# Editing a minibinder against a DUF4364 family protein

The target is a DUF4364 family protein from the Terrabacteria group, possibly a single domain of it. Its site combines a loop with neighbouring helices, offering hydrophobic side chains, backbone groups and a few acidic residues.

Target sequence: MEQEEIVLCGSSAYTKKFYLNPLFNGLPEGIKEDLNILCVLYTEDIGGTLQLIFDKKGTLNFRTECEDGDFFYDEIGSVLKIKQMQREKTELFESLEMYYRVFFLGEEFTEDKED

Starting binder, 94 residues: NLSPEEKEKKKEERKKKLIKIRIMQQLKLGKEMEKSGEALKKALEQPEIYEEIKEILEEEDEEIVEEAIEEVVKSTQLAMKFLLKYLRKKKKNN

Predicted structure:
Amino acid sequence: MEQEEIVLCGSSAYTKKFYLNPLFNGLPEGIKEDLNILCVLYTEDIGGTLQLIFDKKGTLNFRTECEDGDFFYDEIGSVLKIKQMQREKTELFESLEMYYRVFFLGEEFTEDKED
Amino acid sequence: NLSPEEKEKKKEERKKKLIKIRIMQQLKLGKEMEKSGEALKKALEQPEIYEEIKEILEEEDEEIVEEAIEEVVKSTQLAMKFLLKYLRKKKKNN
């Protein structure tokens, strides 16, 4: 609870499934679709598994894994693809971090901050 | 008269209660959260939900409960504003 990582979503090349944590079912449908596409494209290109995880500060992190002996897993491609996604989807991820910090961490943000 | 330490403790306890209400809102009303503030307020005032809010707050005073509901609606709208701004910008680029 107080010191917990919370998984937002993930996908697996092994199960061929996307997962959204039910705690985030309230996200707008366009956001859920973007996360689904993003995660599935990663595991189709790279293999293994991908998770997007909020840490205790509300920062969104990427966690990748592969099964032992997975010769098709592109370890170098994983690093490059993650960096590419972080650059290309900066606005999406920053929006999700702000949402999480306000809604789940209770941080006080005011409309005056937009000024 | 409460001391500064007692005021800060009560403020922190209220914050934790509001977070519990937001979590309950997400689990029970998830798909309603992107709706207007009036629609969200109405959803939070449904009898079953309203009673849970009272239990979480440990409060029977309807004015105090309504203040908490308005605060939850405001924070939900603020949180959603970040996501909706992103989506509007994305649509303009398409």
């Amino acid at each position: 609870m107080e010191q917990e990582e919370i998984v937002l979503c993930g996908s697996s090349a092994y199960t061929k499934k996307f997962y959204l944590n039910p705690l985030f079912n309230g996200l707008p449908e366009g956001i859920k679709e973007d996360l689904n596409i993003l995660c599935v494209l990663y595991t189709e290109d790279i293999g293994g598994t991908l998770q997007l995880i909020f840490d205790k500060k509300g920062t969104l992190n990427f966690r990748t894994e592969c099964e032992d002996g997975d010769f098709f897993y592109d370890e170098i491609g994983s690093v490059l693809k993650i960096k590419q996604m972080q650059r290309e989807k900066t606005e999406l991820f920053e929006s999700l971090e702000m949402y999480y910090r306000v809604f789940f961490l209770g941080e006080e943000f005011t409309e005056d901050k937009e000024d | 008269n409460l001391s500064p330490e007692e005021k800060e403790k009560k403020k922190e306890e209220r914050k934790k209660k509001l977070i519990k209400i937001r979590i309950m809102q997400q689990l029970k009303l998830g798909k309603e959260m992107e709706k207007s503030g009036e629609a969200l307020k109405k959803a939070l005032e449904q009898p079953e939900i309203y009673e849970e809010i009272k239990e979480i707050l440990e409060e029977e005073d309807e004015e105090i409960v309504e203040e908490a509901i308005e605060e939850v609606v405001k924070s939900t709208q603020l949180a959603m504003k970040f996501l909706l701004k992103y989506l509007r910008k994305k649509k303009k680029n398409n």

All structures and binding outcomes here are computational estimates, and none has been measured. Each trial edits the binder's parent sequence, meaning the best design so far, and is compared with it. Edits carry forward only when a variant becomes the new parent sequence.

## L87V/K90Y

What happens when helix 4 takes L87V and K90Y together?

Predicted binding is essentially unchanged. Valine keeps leucine's contacts with target P28 and I31 but loses G30. Y90 trades lysine's salt bridge with target D34 for a hydrogen bond to target E91, while binder K91 takes over the bridge, which may compensate.

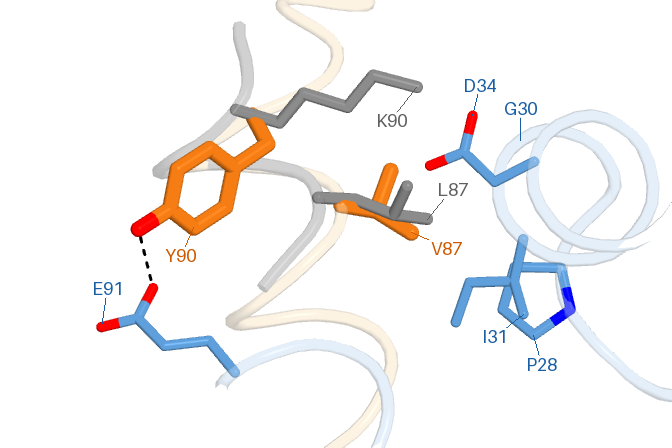
L87V/K90Y near target P28, I31, D34 and E91, with old side chains gray, new ones orange and target residues blue. Dashes in these pictures mark polar contacts in a single prediction; the text follows the consensus of the predictions, so the two can differ.

## K89N

How does K89N, which removes a charge from helix 4, fare?

It is predicted to be harmless. A salt bridge with target E91 becomes a hydrogen bond, suggesting that this position does not need the charge.

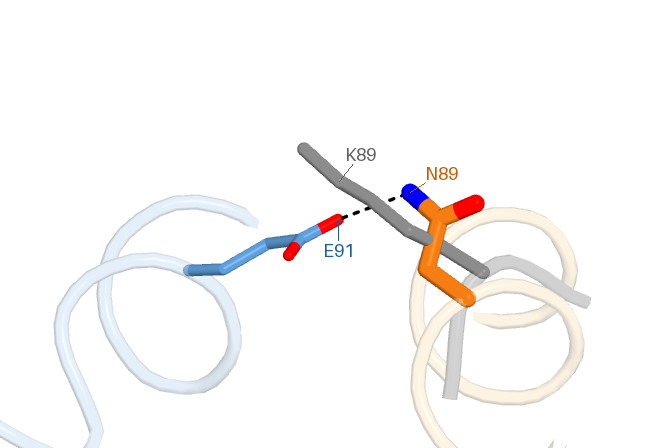
K89N beside target E91.

## Y86R

What does Y86R do in helix 4?

Predicted binding is reduced. Tyrosine lies against target I31, E91 and L92 and hydrogen-bonds to D34, whereas the arginine variant cannot be placed reliably. Despite the acids nearby, a charged group probably suits I31 and L92 poorly.

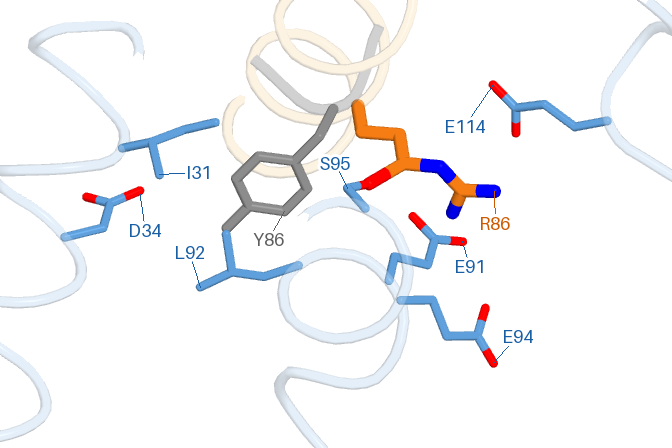
Y86R with target I31, D34, E91 and L92.

## M80S

What follows from shortening a helix 4 side chain with M80S?

The variant ranks about level. Methionine touches target P28, while serine has no lasting partner, and binder M33 shifts from target F103 to Y99. The contact made by M80 appears dispensable here.

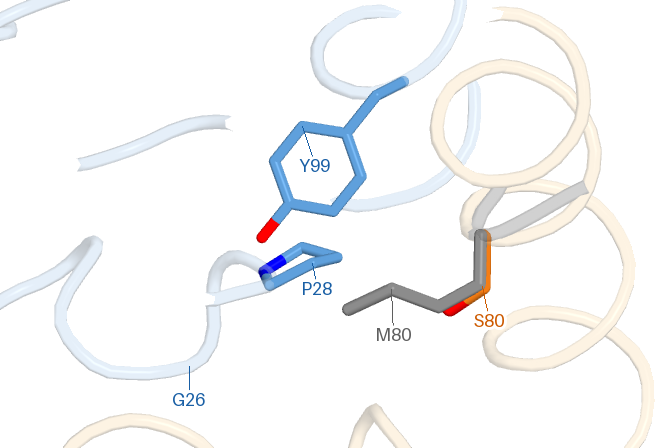
M80S near target G26, P28 and Y99.

## Y86I

How does Y86I compare with the parent sequence?

Predicted binding is about the same. Isoleucine retains the contacts with target I31, E91 and L92 but cannot hydrogen-bond to D34. This suggests that nonpolar packing matters more here than tyrosine's hydroxyl.

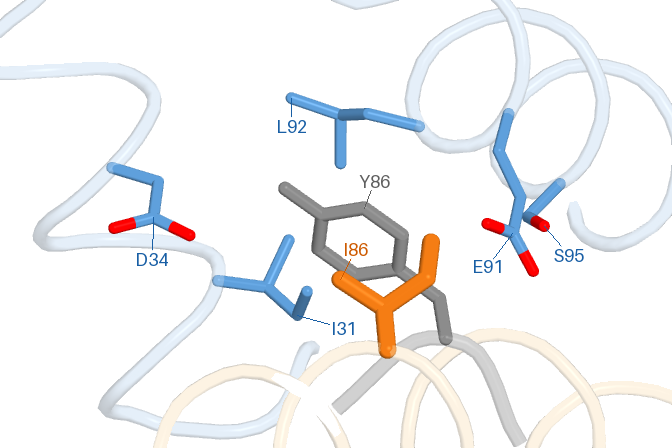
Y86I among target I31, D34, E91 and L92.

## R22I/L87K

What is the effect of pairing R22I in helix 1 with L87K in helix 4?

The predicted effect is strongly negative, and no dependable binding arrangement emerges. In the parent sequence, R22 touches target F103 and hydrogen-bonds to its backbone, while L87 covers target P28, G30 and I31. Losing that bond or putting a charge on this nonpolar patch could each be responsible.

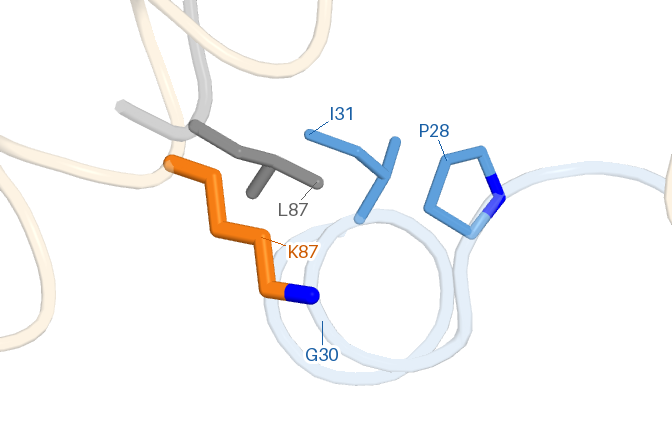
L87K beside target P28, G30 and I31.

## Y86N

Where does Y86N, with its small polar side chain, rank?

It ranks lower, and its placement on the target is uncertain. Asparagine probably cannot replace tyrosine's packing against target I31 and L92. Together with the arginine and isoleucine results, this points to a hydrophobic preference at binder position 86.

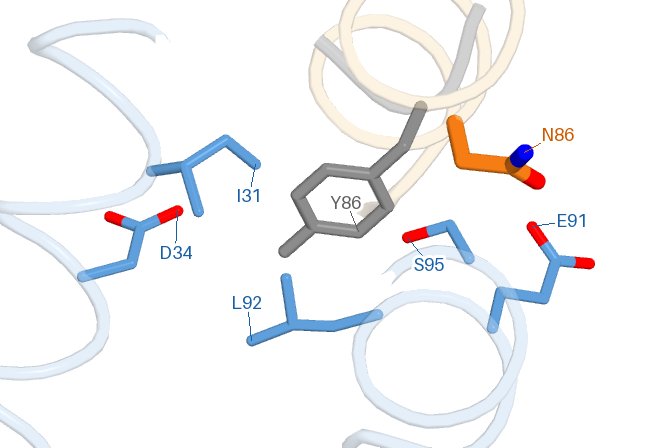
Y86N with target I31, D34, E91 and L92.

## Q26T

What does Q26T change in helix 1?

Predicted binding is improved, and this variant becomes the parent sequence. Threonine keeps glutamine's contacts with target L23 and F103 and the hydrogen bond to the L23 backbone. It gives up target F24 but adds a bond to the backbone of target G26, so a short polar side chain may fit this loop better. Binder M33 also gains target G26 and Y99, and binder K81 forms a salt bridge with target E111.

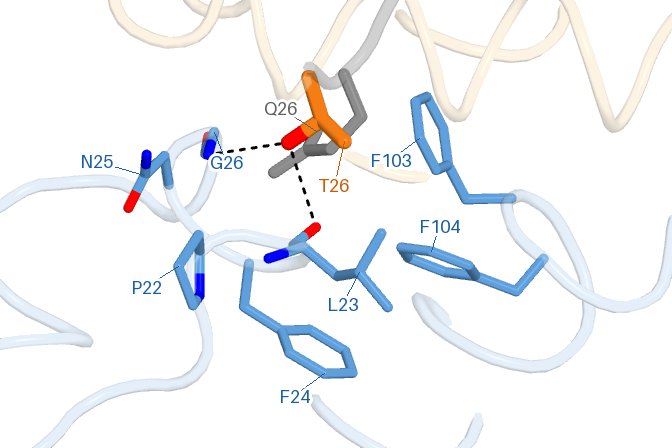
Q26T near target L23, F24, G26 and F103.

## I23L/L27M

How do the hydrophobic swaps I23L and L27M fare in helix 1?

The pair is predicted to be harmful. Binder position 23 still meets target F104, and position 27 still meets target P22 and L23. Elsewhere, binder K81 loses its salt bridge and binder F82 gains contacts, but these shifts do not clearly explain the result.

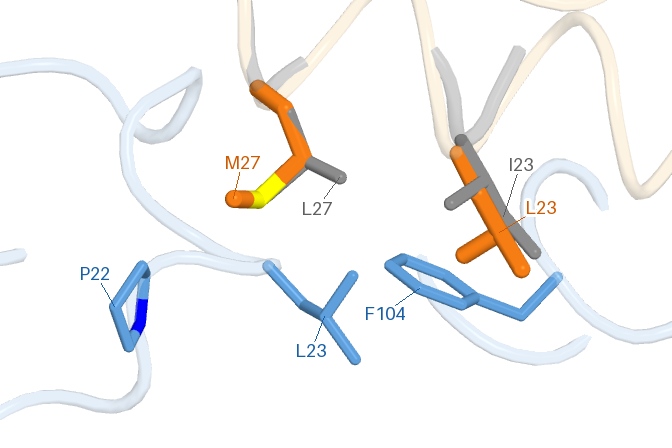
I23L/L27M with target P22, L23 and F104.

## R88K

Does R88K in helix 4 alter predicted binding?

It is essentially unchanged. Neither side chain engages the target consistently, and the charge is preserved. The bridge from binder K81 to target E111 disappears here too, suggesting that it contributes little.

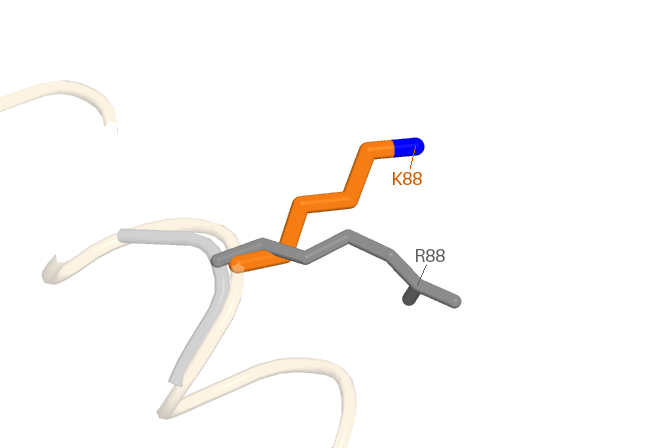
R88K, with no target residue near enough to draw.

## A79F

What happens when A79F puts a ring on helix 4?

Predicted binding is sharply reduced. Alanine nestles against target Y99, V102 and F103, and the phenylalanine variant has no reliable docked position. The likely reason is too little room for the ring.

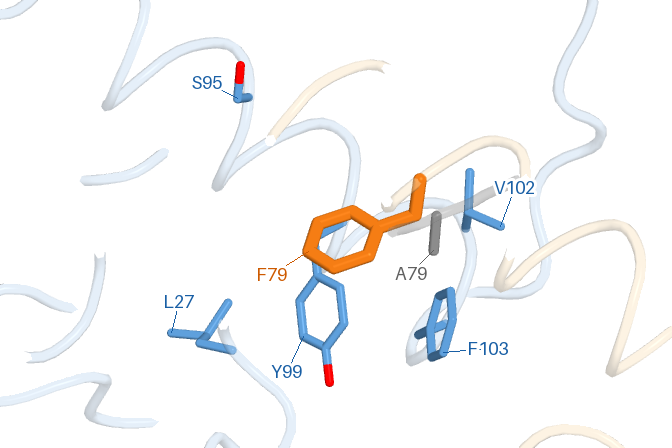
A79F among target Y99, V102 and F103.

## M33Q/L83R

How does the loop edit M33Q combine with L83R in helix 4?

The variant ranks far lower and cannot be positioned with confidence. In the parent sequence, M33 touches target G26, Y99 and F103, while L83 sits among target P28, I31, S95, L96 and Y99. Burying arginine there is plausibly costly, but M33Q also adds polarity, and neither edit is tested alone.

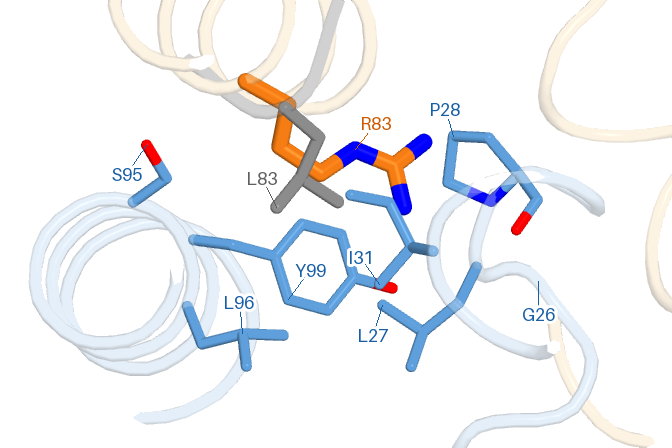
L83R, with the variant overlaid on the earlier design's pose, near target P28, I31, L96 and Y99.

## F82Y

What comes of adding a hydroxyl to helix 4 through F82Y?

The edit is predicted to be harmless. Tyrosine preserves the contact with target M98 and the backbone hydrogen bond to target S95, and also rests against S95. Binder R22 loses its hydrogen bond, but either ring seems adequate.

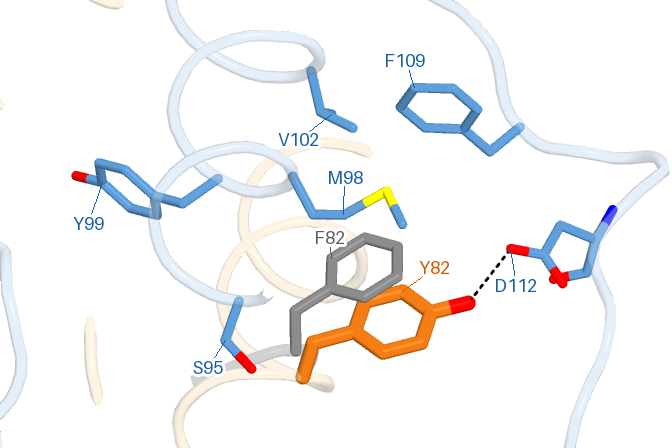
F82Y beside target S95, M98 and V102.

## Q25M/E45L

What do Q25M in helix 1 and E45L in helix 2 do together?

The predicted effect is positive, and both edits join the parent sequence. Glutamine only grazes target F103, whereas methionine settles against it, a favorable pairing of a sulfur-containing side chain with an aromatic ring. Binder position 45 has no persistent target contact before or after. M25 offers the more visible explanation, but L45 could act through the binder's own fold, so the credit stays with the pair.

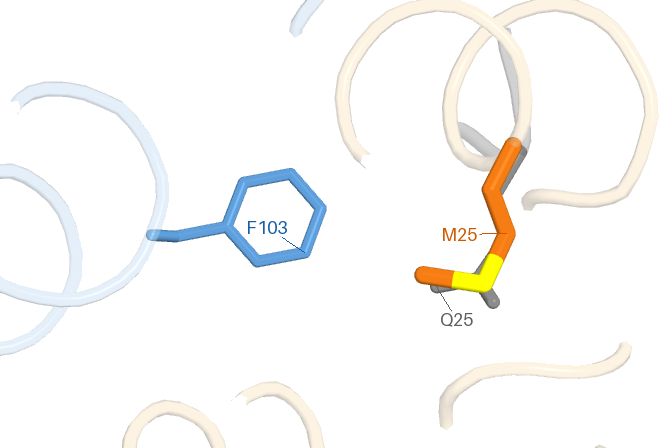
Q25M next to target F103.

## T26Q

What happens when T26Q restores glutamine in this background?

Predicted binding is greatly reduced. Glutamine hydrogen-bonds to target Y99 and the G26 backbone and reaches target F104. However, the bond to the target L23 backbone is lost, as is the contact of binder M25 with target F103. The longer side chain may disturb both the loop fit and its neighbour.

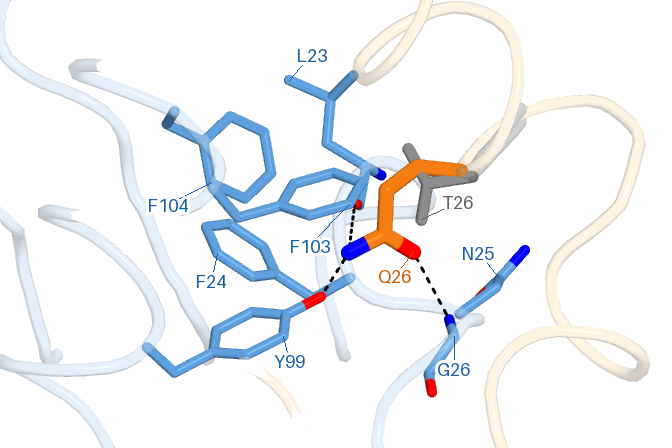
T26Q with target L23, G26, Y99, F103 and F104.

## T26K/M80S

How does T26K fare alongside M80S?

The pair is predicted to be very harmful. Lysine touches target F103 and hydrogen-bonds to Y99, but forfeits threonine's bonds to the target loop backbone. S80 loses target P28 and only brushes Y99, and binder L27, M33 and E34 lose loop contacts too. Since M80S alone is tolerated in the starting design, T26K is the likelier cause.

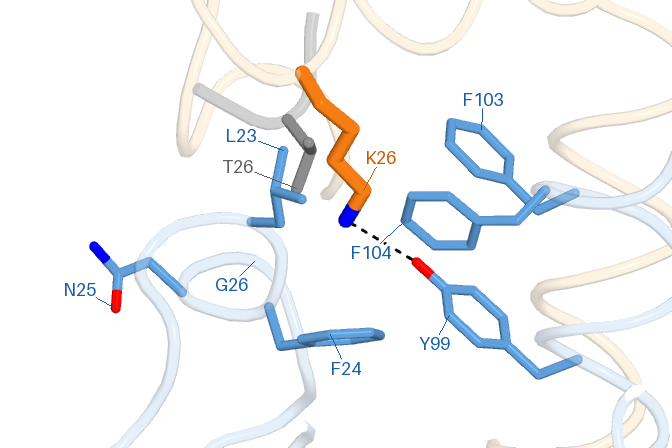
T26K near target L23, G26, Y99 and F103.

## A79Y/R88H

Where does a helix 4 carrying A79Y and R88H rank?

It ranks far lower. Tyrosine keeps alanine's contact with target Y99 but loses V102 and F103, while binder position 88 remains unengaged. Binder R22 and T26 lose hydrogen bonds to target F103 and G26, respectively, and binder L83 loses target L96. Given the A79F result, the ring probably wedges the surfaces apart, though R88H is not tested separately.

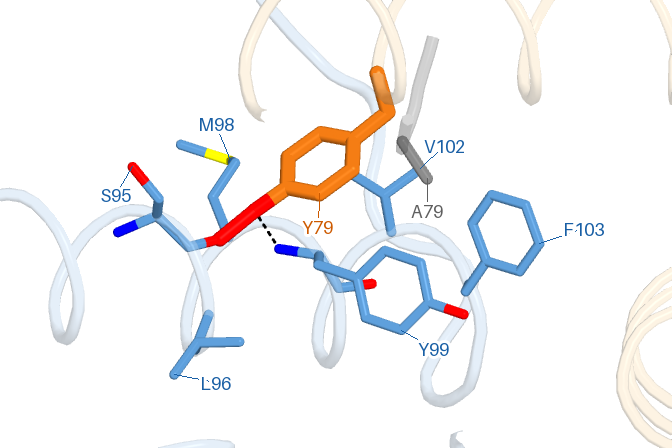
A79Y among target L96, Y99, V102 and F103.

## G30P

What is the effect of G30P in the binder's loop?

It is predicted to be helpful and enters the parent sequence. Glycine only skims target N25 and G26, whereas proline rests against N25. Its ring adds contact surface and restricts the backbone, which may hold the loop in a suitable shape.

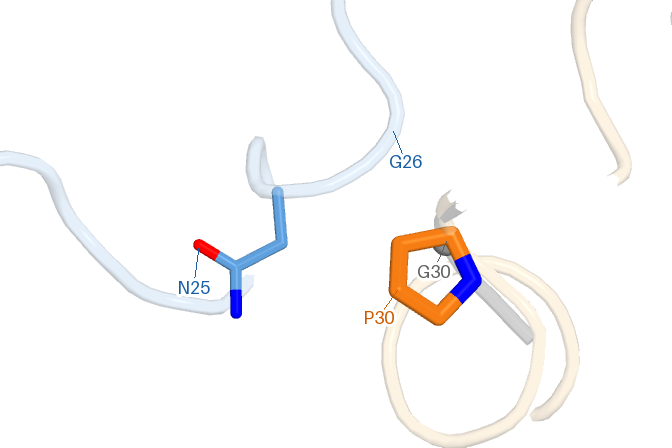
G30P beside target N25 and G26.

## I23L/F82S

What results from combining I23L with F82S?

The predicted effect is strongly negative. Binder position 23 still touches target F104. S82 touches target S95 but loses the backbone hydrogen bond to it and the contact with target M98, and binder T26 loses its bonds to the target loop. Removing the ring may loosen the interface, but I23L also appears in another lower-ranked pair and may contribute.

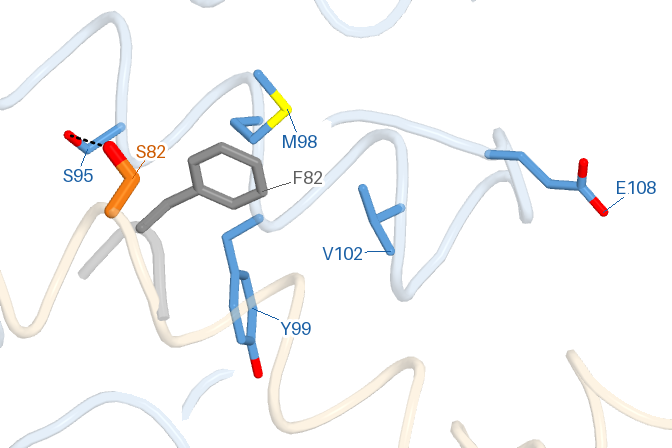
F82S near target S95, M98 and V102.

## The resulting design

The best design overall carries Q25M/Q26T/G30P/E45L. It ranks far higher than the start, and its interface is predicted with confidence.

Final sequence: NLSPEEKEKKKEERKKKLIKIRIMMTLKLPKEMEKSGEALKKALLQPEIYEEIKEILEEEDEEIVEEAIEEVVKSTQLAMKFLLKYLRKKKKNN

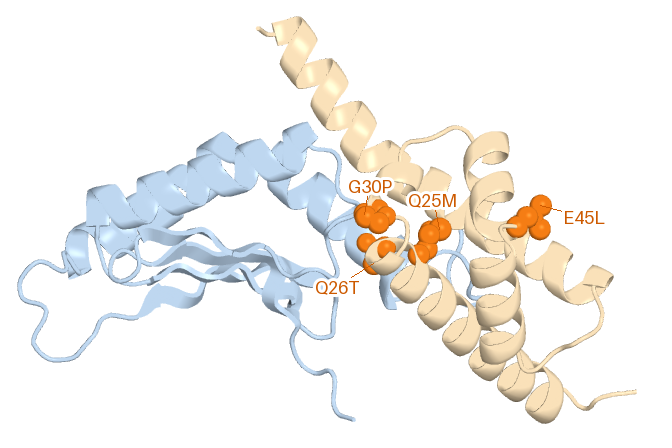
The whole final complex, with the target pale blue, the binder pale orange and side chains that differ from the start as orange spheres.

## What this target wants from a binder

The predictions favor a closely fitting, mostly hydrophobic face on binder helix 4. This means a small A79 against target Y99, V102 and F103, leucine at 83 and leucine or valine at 87 by target P28 and I31. An aromatic ring at binder position 82 suits target M98, and tyrosine or isoleucine at 86 suits target I31 and L92.

In binder helix 1 and the following loop, they favor threonine at 26 for hydrogen bonding to the target backbone, and proline at 30 against target N25. Binder R22, M25 and M33 gather around target F103, with M25 supported only in combination with L45. Binder positions 80, 88, 89 and 90 appear more permissive.

The predictions argue against rings at binder position 79, charged or small polar residues at 86, and long polar side chains at 26. Evidence from paired edits also discourages positive charges at 83 or 87, serine at 82, and the swaps R22I, I23L, L27M and M33Q.